Target, a PH domain-containing protein from Rhodobacterales (possibly one domain of it): MEKFNFIVDVMNNGPIERMESFVHEEFLFFKEYGMQDRGEWLSEIRELVEGDWQFKEPNLVAENEDVLVFNHIVLDDGQKFRVTAVNFSKDGQTWRLSTHRTLIKD
Starting binder, a nanobody, with both chains numbered sequentially: QVQLVESGGGLVQVGGSLRLSCVVSGSISSKSVMGWYRQAPGKRREMVADINSRGGTYYAGSVKGRFTISRDNAKKTSYLQMNNVKPEDTGVYYCRLLSRDFYWGQGTQVTVSS
Every structure and every outcome below is computed from models of the interface; none has been measured in an experiment.

## Mutant 1: N52R/R100K/D101E

Problem: In CDR2, the binder's N52 hydrogen-bonds to the target's S43 and packs against its E47. In CDR3, R100 hydrogen-bonds to D52 of the target and lies near K56, a like charge, while D101 forms a salt bridge with K56. Describe how this mutant is predicted to bind compared with the parent sequence, which for now is the starting design.

Solution: It is predicted to bind far more weakly, so the parent sequence stays. The model gives no reliable placement for the mutant, so its new contacts can't be read. One possible reason is that R52 is much longer than asparagine and fits poorly where N52 met S43.

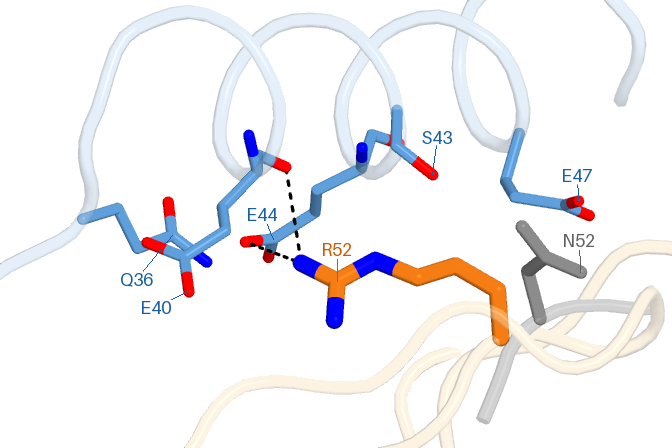
Close-up of N52R near target residues Q36, E40, S43, E44 and E47, with the old side chain gray, the new one orange and the target blue. The close-ups each come from a single predicted structure, whose polar contacts are dashed; some don't hold up in repeat predictions, and the text doesn't count them.

## Mutant 2: K31H/Y58F/Y103K

Problem: K31 in CDR1 forms a salt bridge with the target's E50. Y58 in CDR2 packs on E40 and S43 and hydrogen-bonds to S43. Y103 in CDR3 only grazes D77. Can we order this mutant without worrying about losing binding?

Solution: No, binding is expected to drop sharply, and the parent sequence is kept. Again the modelled pose is too uncertain to show what replaces the old contacts. Histidine is mostly uncharged at neutral pH, so H31 may answer E50 less well than lysine does.

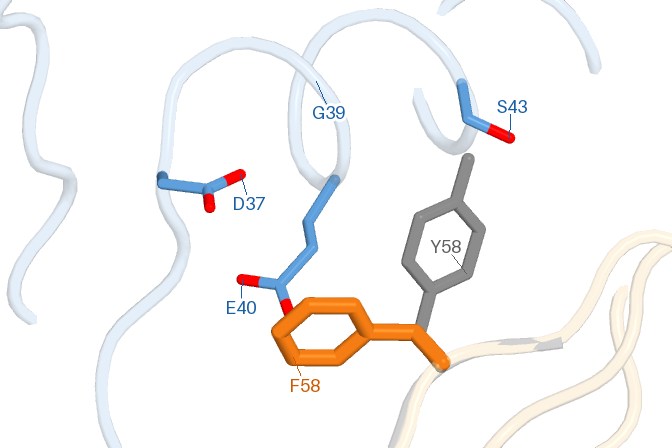
Close-up of Y58F, laid onto the earlier design's pose, near target residues D37, G39, E40 and S43.

## Mutant 3: S32N/Y58Q/R100K

Problem: S32 in CDR1 offers a backbone hydrogen bond to the target's E47. Y58 and R100 make the contacts we have already met, with E40 and S43 for the first and D52 for the second. R100 also packs on Q54. Is this mutant predicted to be worse than the parent sequence?

Solution: No, it is predicted to be far better, and all three edits are carried forward. N32 keeps the backbone bond to E47, Q58 packs only on E40, and K100 keeps its backbone bond to D52 and its packing there. The listed contacts have actually thinned, so they don't explain the gain. Nor can we divide the credit among the three edits.

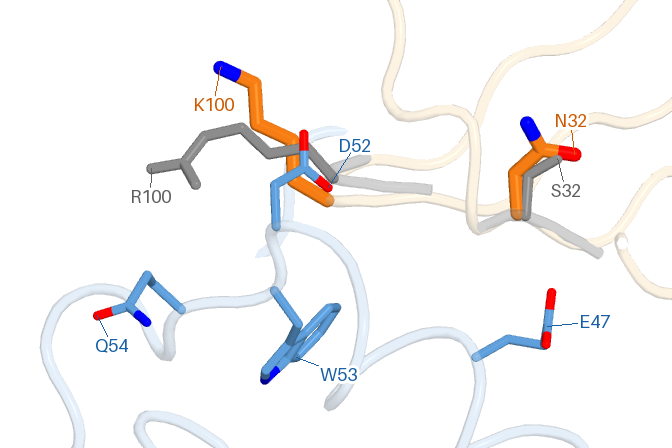
Close-up of S32N and R100K near target residues E47, D52, W53 and Q54.

## Mutant 4: V33I/Q58Y/D101E

Problem: In the new parent sequence, V33 of CDR1 packs on the target's E47, Q58 packs on E40, and D101 pairs with K56 while packing on L75. Would ordering this mutant give us a better binder than we have now?

Solution: No, a much worse one is predicted, and the parent sequence holds. I33 reaches E44, E47 and L48, and Y58 hydrogen-bonds to the backbone of M35. E101 still packs on L75 but loses the salt bridge with K56. That lost pairing may be part of the cost: glutamate has aspartate's charge, but on a longer side chain.

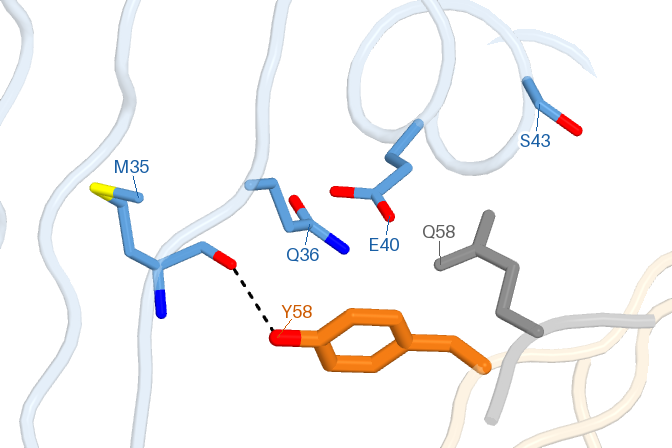
Close-up of Q58Y near target residues M35, Q36, E40 and S43.

## Mutant 5: K31H/S53E

Problem: K31 now packs on the target's E50 and G51. In CDR2, S53 bonds to E47 twice, once through its backbone and once through its side chain. How is this mutant predicted to change affinity for the target?

Solution: It probably lowers it, and by a lot, so neither edit is kept. No dependable pose emerges. E53 would bring a negative charge up to the target's E47, also negative, and repulsion between them is a reasonable suspicion.

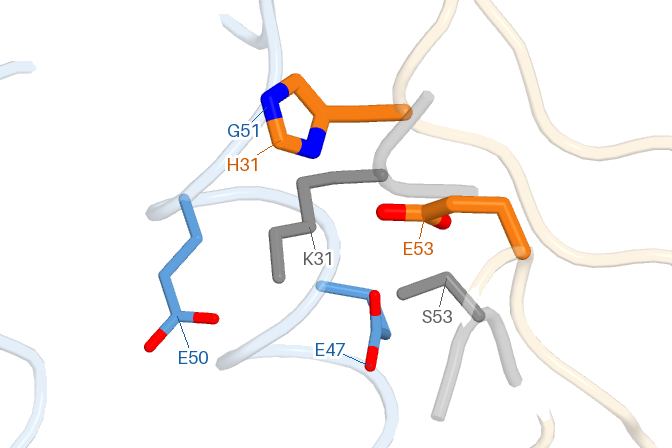
Close-up of K31H and S53E near target residues E47, E50 and G51.

## Mutant 6: K31L/S53R

Problem: The same two positions are edited, but K31 becomes greasy and S53 becomes positive. The old contacts are unchanged: E50 and G51 for K31, E47 for S53. Is it correct to say that this mutant is predicted to outperform the parent sequence?

Solution: Incorrect; it is predicted to underperform badly, and the parent sequence remains. The model can't place this mutant with confidence either. L31 has no charge to offer the acidic E50, which may matter more than any attraction between R53 and E47.

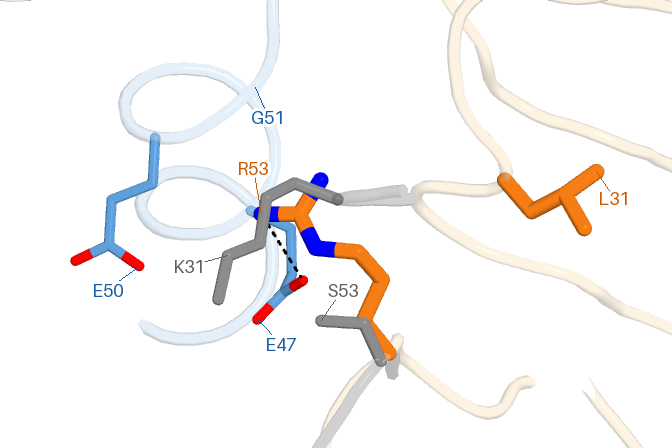
Close-up of K31L and S53R near target residues E47, E50 and G51.

## Mutant 7: S53V/R54S/Q58P

Problem: Three CDR2 residues change together. S53 holds the target's E47 through two hydrogen bonds, R54 just brushes E50, and Q58 packs on E40. Describe how this mutant is predicted to bind compared with the parent sequence.

Solution: It is predicted to bind much more weakly, and nothing is carried forward. The pose is unreliable, so the new contacts stay unknown. Valine has no hydroxyl, so V53 cannot make the side-chain hydrogen bond that S53 makes to E47; that is a likely contributor, though not an isolated one.

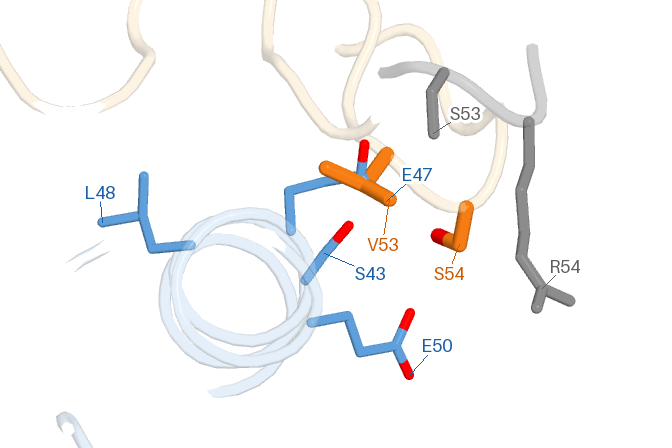
Close-up of S53V and R54S, laid onto the earlier design's pose, near target residues S43, E47, L48 and E50.

## Mutant 8: Q58N/D101P/Y103F

Problem: Q58 packs on the target's E40, D101 forms its salt bridge with K56 and packs on L75, and Y103 sits at the edge near D77. Can we order this mutant without worrying about losing binding?

Solution: No, a large drop is expected, and the parent sequence is retained. There is no firm model of the new contacts. The plainest suspect is D101P, since proline carries no charge to pair with K56.

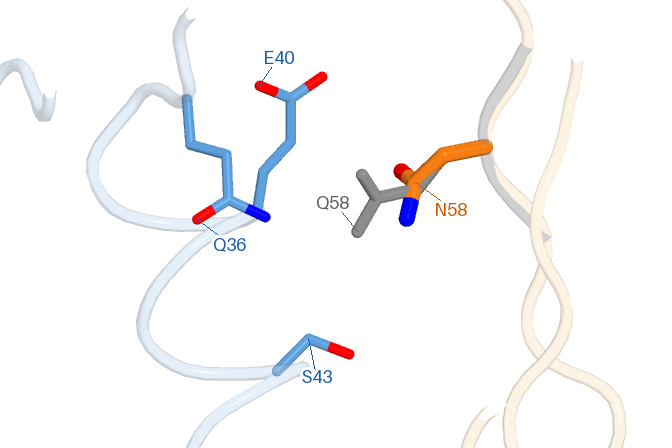
Close-up of Q58N, laid onto the earlier design's pose, near target residues Q36, E40 and S43.

## Mutant 9: S53K/S99V/K100R

Problem: S53 bonds to the target's E47. In CDR3, S99 lightly touches L48, D52 and W53, and K100 packs on D52 with a backbone hydrogen bond to it. Is this mutant predicted to be worse than the parent sequence?

Solution: Yes, it is predicted to be far worse, and the edits are dropped. Its placement is too doubtful to interpret. K53 might be expected to attract E47, but it is much longer than serine, and a poor fit could outweigh the attraction.

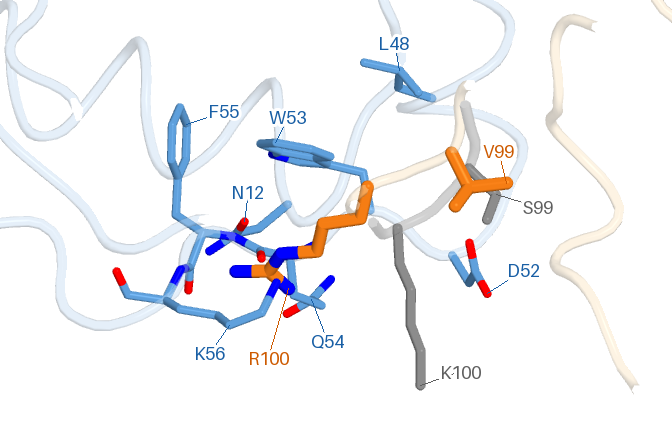
Close-up of S99V and K100R, laid onto the earlier design's pose, near target residues N12, L48, D52, W53, Q54, F55 and K56.

## Mutant 10: V33Y/S99Y/K100N

Problem: V33 packs on the target's E47, S99 lies lightly against L48, D52 and W53, and K100 holds D52. Two of these small residues become tyrosines. Would ordering this mutant give us a better binder than we have now?

Solution: No, a much worse binder is predicted, and the parent sequence stays in place. The model doesn't settle on a pose. Two bulky aromatic rings where small side chains sat may crowd the interface, though K100N could share the blame.

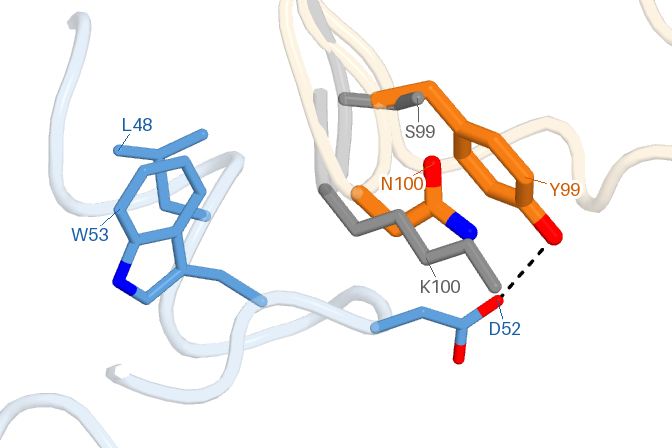
Close-up of S99Y and K100N near target residues L48, D52 and W53.

## Mutant 11: S53D/F102R

Problem: S53 again bonds to the target's E47. F102 in CDR3 packs on V74 and D76, while its backbone pairs with the backbones of L75 and D77. How is this mutant predicted to change affinity for the target?

Solution: It probably lowers it severely, so the parent sequence carries on. No trustworthy contacts can be listed for D53 or R102. D53 would put a negative charge near E47, and R102 would swap a greasy ring for a charged chain beside V74; either could hurt.

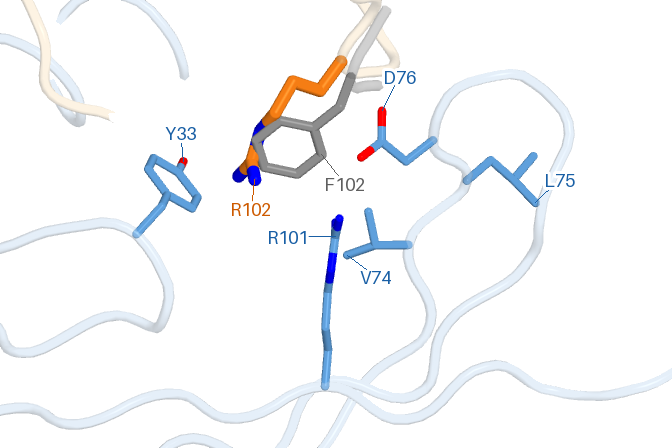
Close-up of F102R near target residues Y33, V74, L75, D76 and R101.

## Mutant 12: L98E/F102L/Y103L

Problem: L98 in CDR3 packs on the target's E44 and L48. F102 covers V74 and D76, and Y103 scarcely reaches D77. Is it correct to say that this mutant is predicted to outperform the parent sequence?

Solution: Incorrect; it is predicted to fall far short, and none of the edits is adopted. The modelled pose is not dependable. E98 would set a negative charge near E44 and give up a greasy contact with L48, which plausibly weakens the fit.

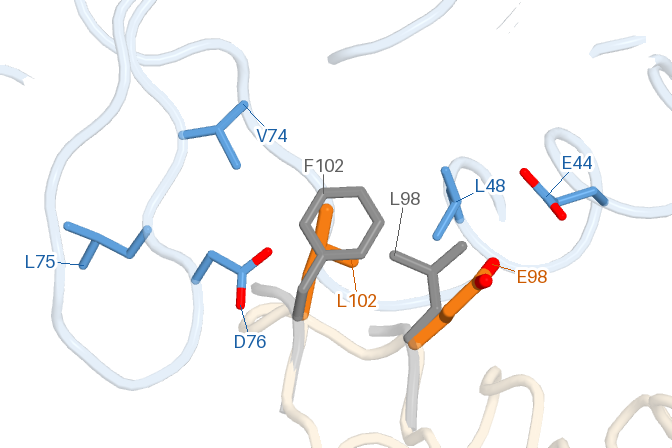
Close-up of L98E and F102L, laid onto the earlier design's pose, near target residues E44, L48, V74, L75 and D76.

## Mutant 13: S29V/V33I

Problem: Both edits fall in CDR1. S29 packs on the target's D52, and V33 packs on E47. We have met V33I before, in different company. Describe how this mutant is predicted to bind compared with the parent sequence.

Solution: It is predicted to bind more tightly, a plain gain, and both edits are carried forward. V29 still packs on D52, I33 spreads over E44, E47 and L48, and L98 loses its packing on E44. Isoleucine's larger greasy surface may help against L48, but S29V could equally deserve credit.

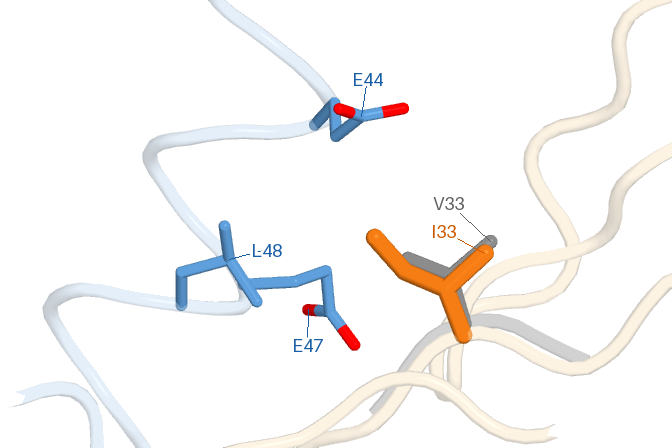
Close-up of V33I near target residues E44, E47 and L48.

## Mutant 14: S53R/K100R

Problem: S53 keeps its two bonds to the target's E47. K100 now makes backbone hydrogen bonds to both D52 and K56 and packs on D52. Can we order this mutant without worrying about losing binding?

Solution: No, a steep drop is expected, and the parent sequence holds. This time the pose is readable. R53 merely skims E47, with both hydrogen bonds gone, and R100 keeps D52 but loses the bond to K56, now a like charge close by. Both changes point the same way, so the loss can't be assigned to one.

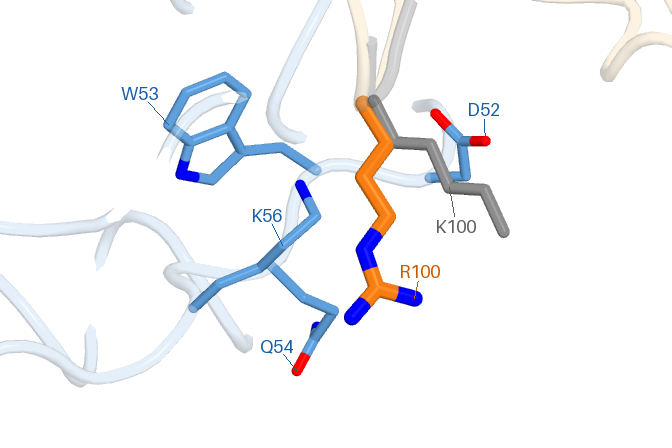
Close-up of K100R near target residues D52, W53, Q54 and K56.

## Mutant 15: V29R/K100H

Problem: V29 packs on the target's D52, and K100 holds D52 and K56 through its backbone. Is this mutant predicted to be worse than the parent sequence?

Solution: Yes, much worse, and the edits go no further. The pose is uncertain, and the old contacts don't explain the result: a positive R29 near the negative D52 might even have been expected to help.

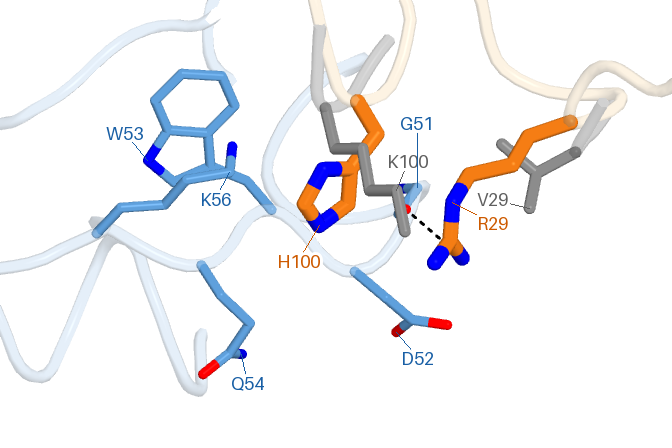
Close-up of V29R and K100H near target residues G51, D52, W53, Q54 and K56.

## Mutant 16: V29T/K31P

Problem: V29 packs on the target's D52. K31 now packs on E47, E50 and G51 and has its salt bridge with E50. Would ordering this mutant give us a better binder than we have now?

Solution: No, a far worse one is predicted, and the parent sequence is unchanged. T29 gains a hydrogen bond to D52, and P31 still packs on the same three residues. The salt bridge with E50 is gone, however, and the binder's R54 loses its packing on R46 and its salt bridge with E47. Losing lysine's charge beside acidic residues is the likeliest cost.

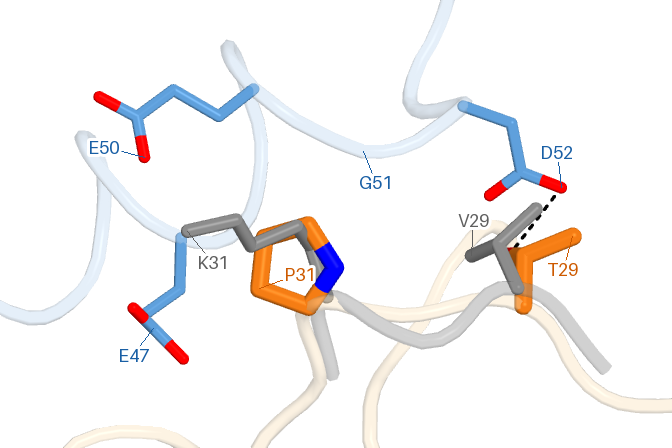
Close-up of V29T and K31P near target residues E47, E50, G51 and D52.

## Mutant 17: V29F/N52L/R54S

Problem: V29 packs on the target's D52, N52 bonds to S43 and packs on E47, and R54 forms salt bridges with E47 and E50 despite lying near the like-charged R46. How is this mutant predicted to change affinity for the target?

Solution: It probably lowers it greatly, so the parent sequence survives. F29 packs on G51 and D52, and L52 packs on S43 and E47 without the hydrogen bond. S54 hardly meets E47, and both salt bridges vanish. Polar and charged links are exchanged for packing, a poor trade, it seems, on so acidic a surface.

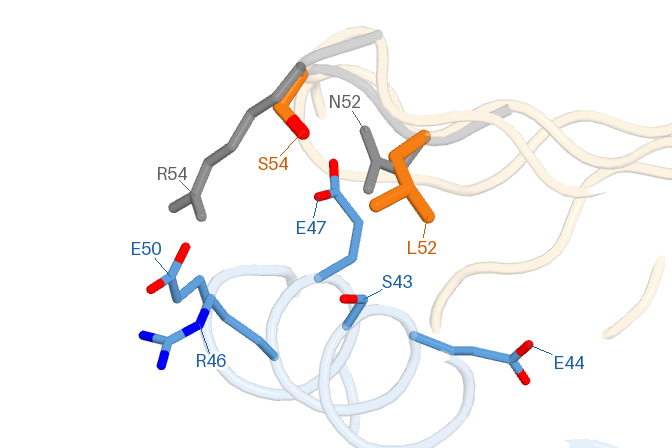
Close-up of N52L and R54S near target residues S43, E44, R46, E47 and E50.

## Mutant 18: N32S/N52H/L98P

Problem: N32 just touches the target's E47, N52 bonds to S43, and L98 packs on L48. N32S restores the starting residue. Is it correct to say that this mutant is predicted to outperform the parent sequence?

Solution: Incorrect; it is predicted to do far worse, and no edit is kept. The contacts can't be read from so unsure a pose. Proline is smaller than leucine, so P98 may cover L48 less well, but the other two edits are not cleared.

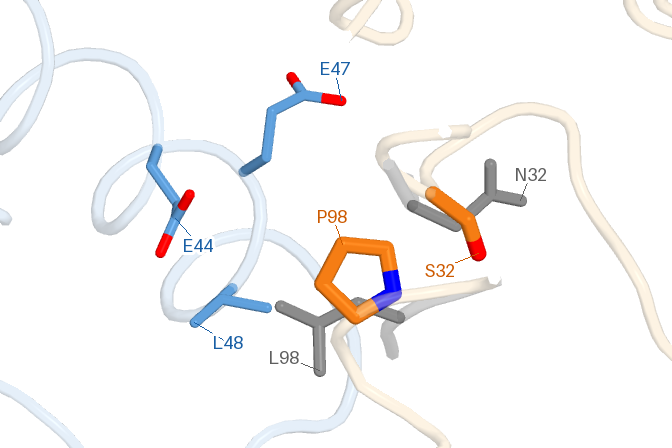
Close-up of N32S and L98P, laid onto the earlier design's pose, near target residues E44, E47 and L48.

## Mutant 19: S53Y/Q58P/S99P

Problem: S53 bonds to the target's E47. Q58 now hydrogen-bonds to Q36 and to the backbone of E40, and S99 rests lightly by L48, D52 and W53. Describe how this mutant is predicted to bind compared with the parent sequence.

Solution: It is predicted to bind much more weakly, and the parent sequence stands. No clear pose is available. P58 has no side-chain amide, so it cannot repeat the hydrogen bonds of Q58, and a bulky Y53 may fit badly as well.

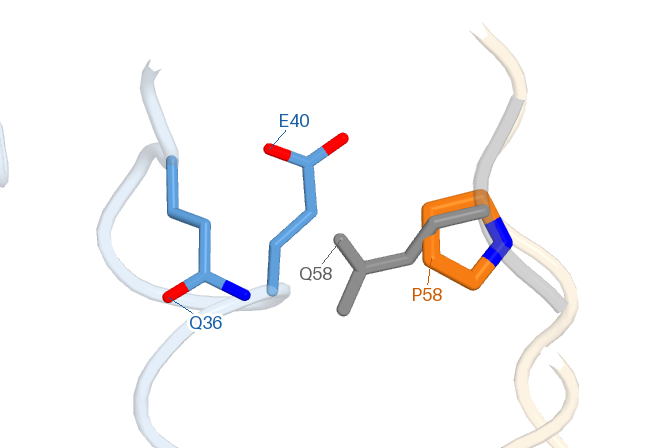
Close-up of Q58P, laid onto the earlier design's pose, near target residues Q36 and E40.

## What this target wants from a binder

The overall best is the parent sequence as mutant 13 left it: the starting design with S29V, S32N, V33I, Y58Q and R100K, predicted to bind far better than the start.
Final binder: QVQLVESGGGLVQVGGSLRLSCVVSGSIVSKNIMGWYRQAPGKRREMVADINSRGGTQYAGSVKGRFTISRDNAKKTSYLQMNNVKPEDTGVYYCRLLSKDFYWGQGTQVTVSS

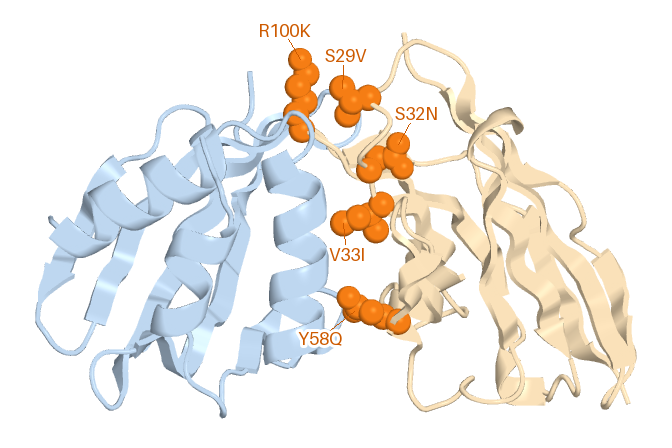
The whole final complex, target pale blue and binder pale orange, with the side chains that differ from the start shown as orange spheres.

So what do the predictions favor? Much of this site is acidic, and the binder answers with positive charge: K31 for the target's E50, and R54 for E47 and E50. Every mutant that removes either charge is predicted to lose, though always alongside other edits.

Next to them, small polar residues do the work. S53 bonds to E47, and every replacement tried, whether acidic, basic, greasy or aromatic, sits in a losing mutant. N52 serves S43, and arginine, leucine and histidine all fare badly there. At 58, glutamine arrives with a large predicted gain, and no mutant that replaces it does well.

Greasy side chains suit the patches around L48 and V74. L98 and F102 look worth keeping, and I33 is favored alongside V29, although V33I also appears in a losing mutant. D101 should stay aspartate to pair with K56; even glutamate loses that bridge where the pose can be read. K100 is favored in the final design, but R100K also features in a losing mutant, so its own worth is unsettled.

What should we avoid? The predictions speak against acids near E44 and E47, bulk at 53, and proline at the contact positions where it was tried. Since edits nearly always came in groups, treat each of these as a strong hint, not a proven rule. Y37, R45 and W104, which gather around the target's Y33, were never edited, so their importance is inferred from contacts alone.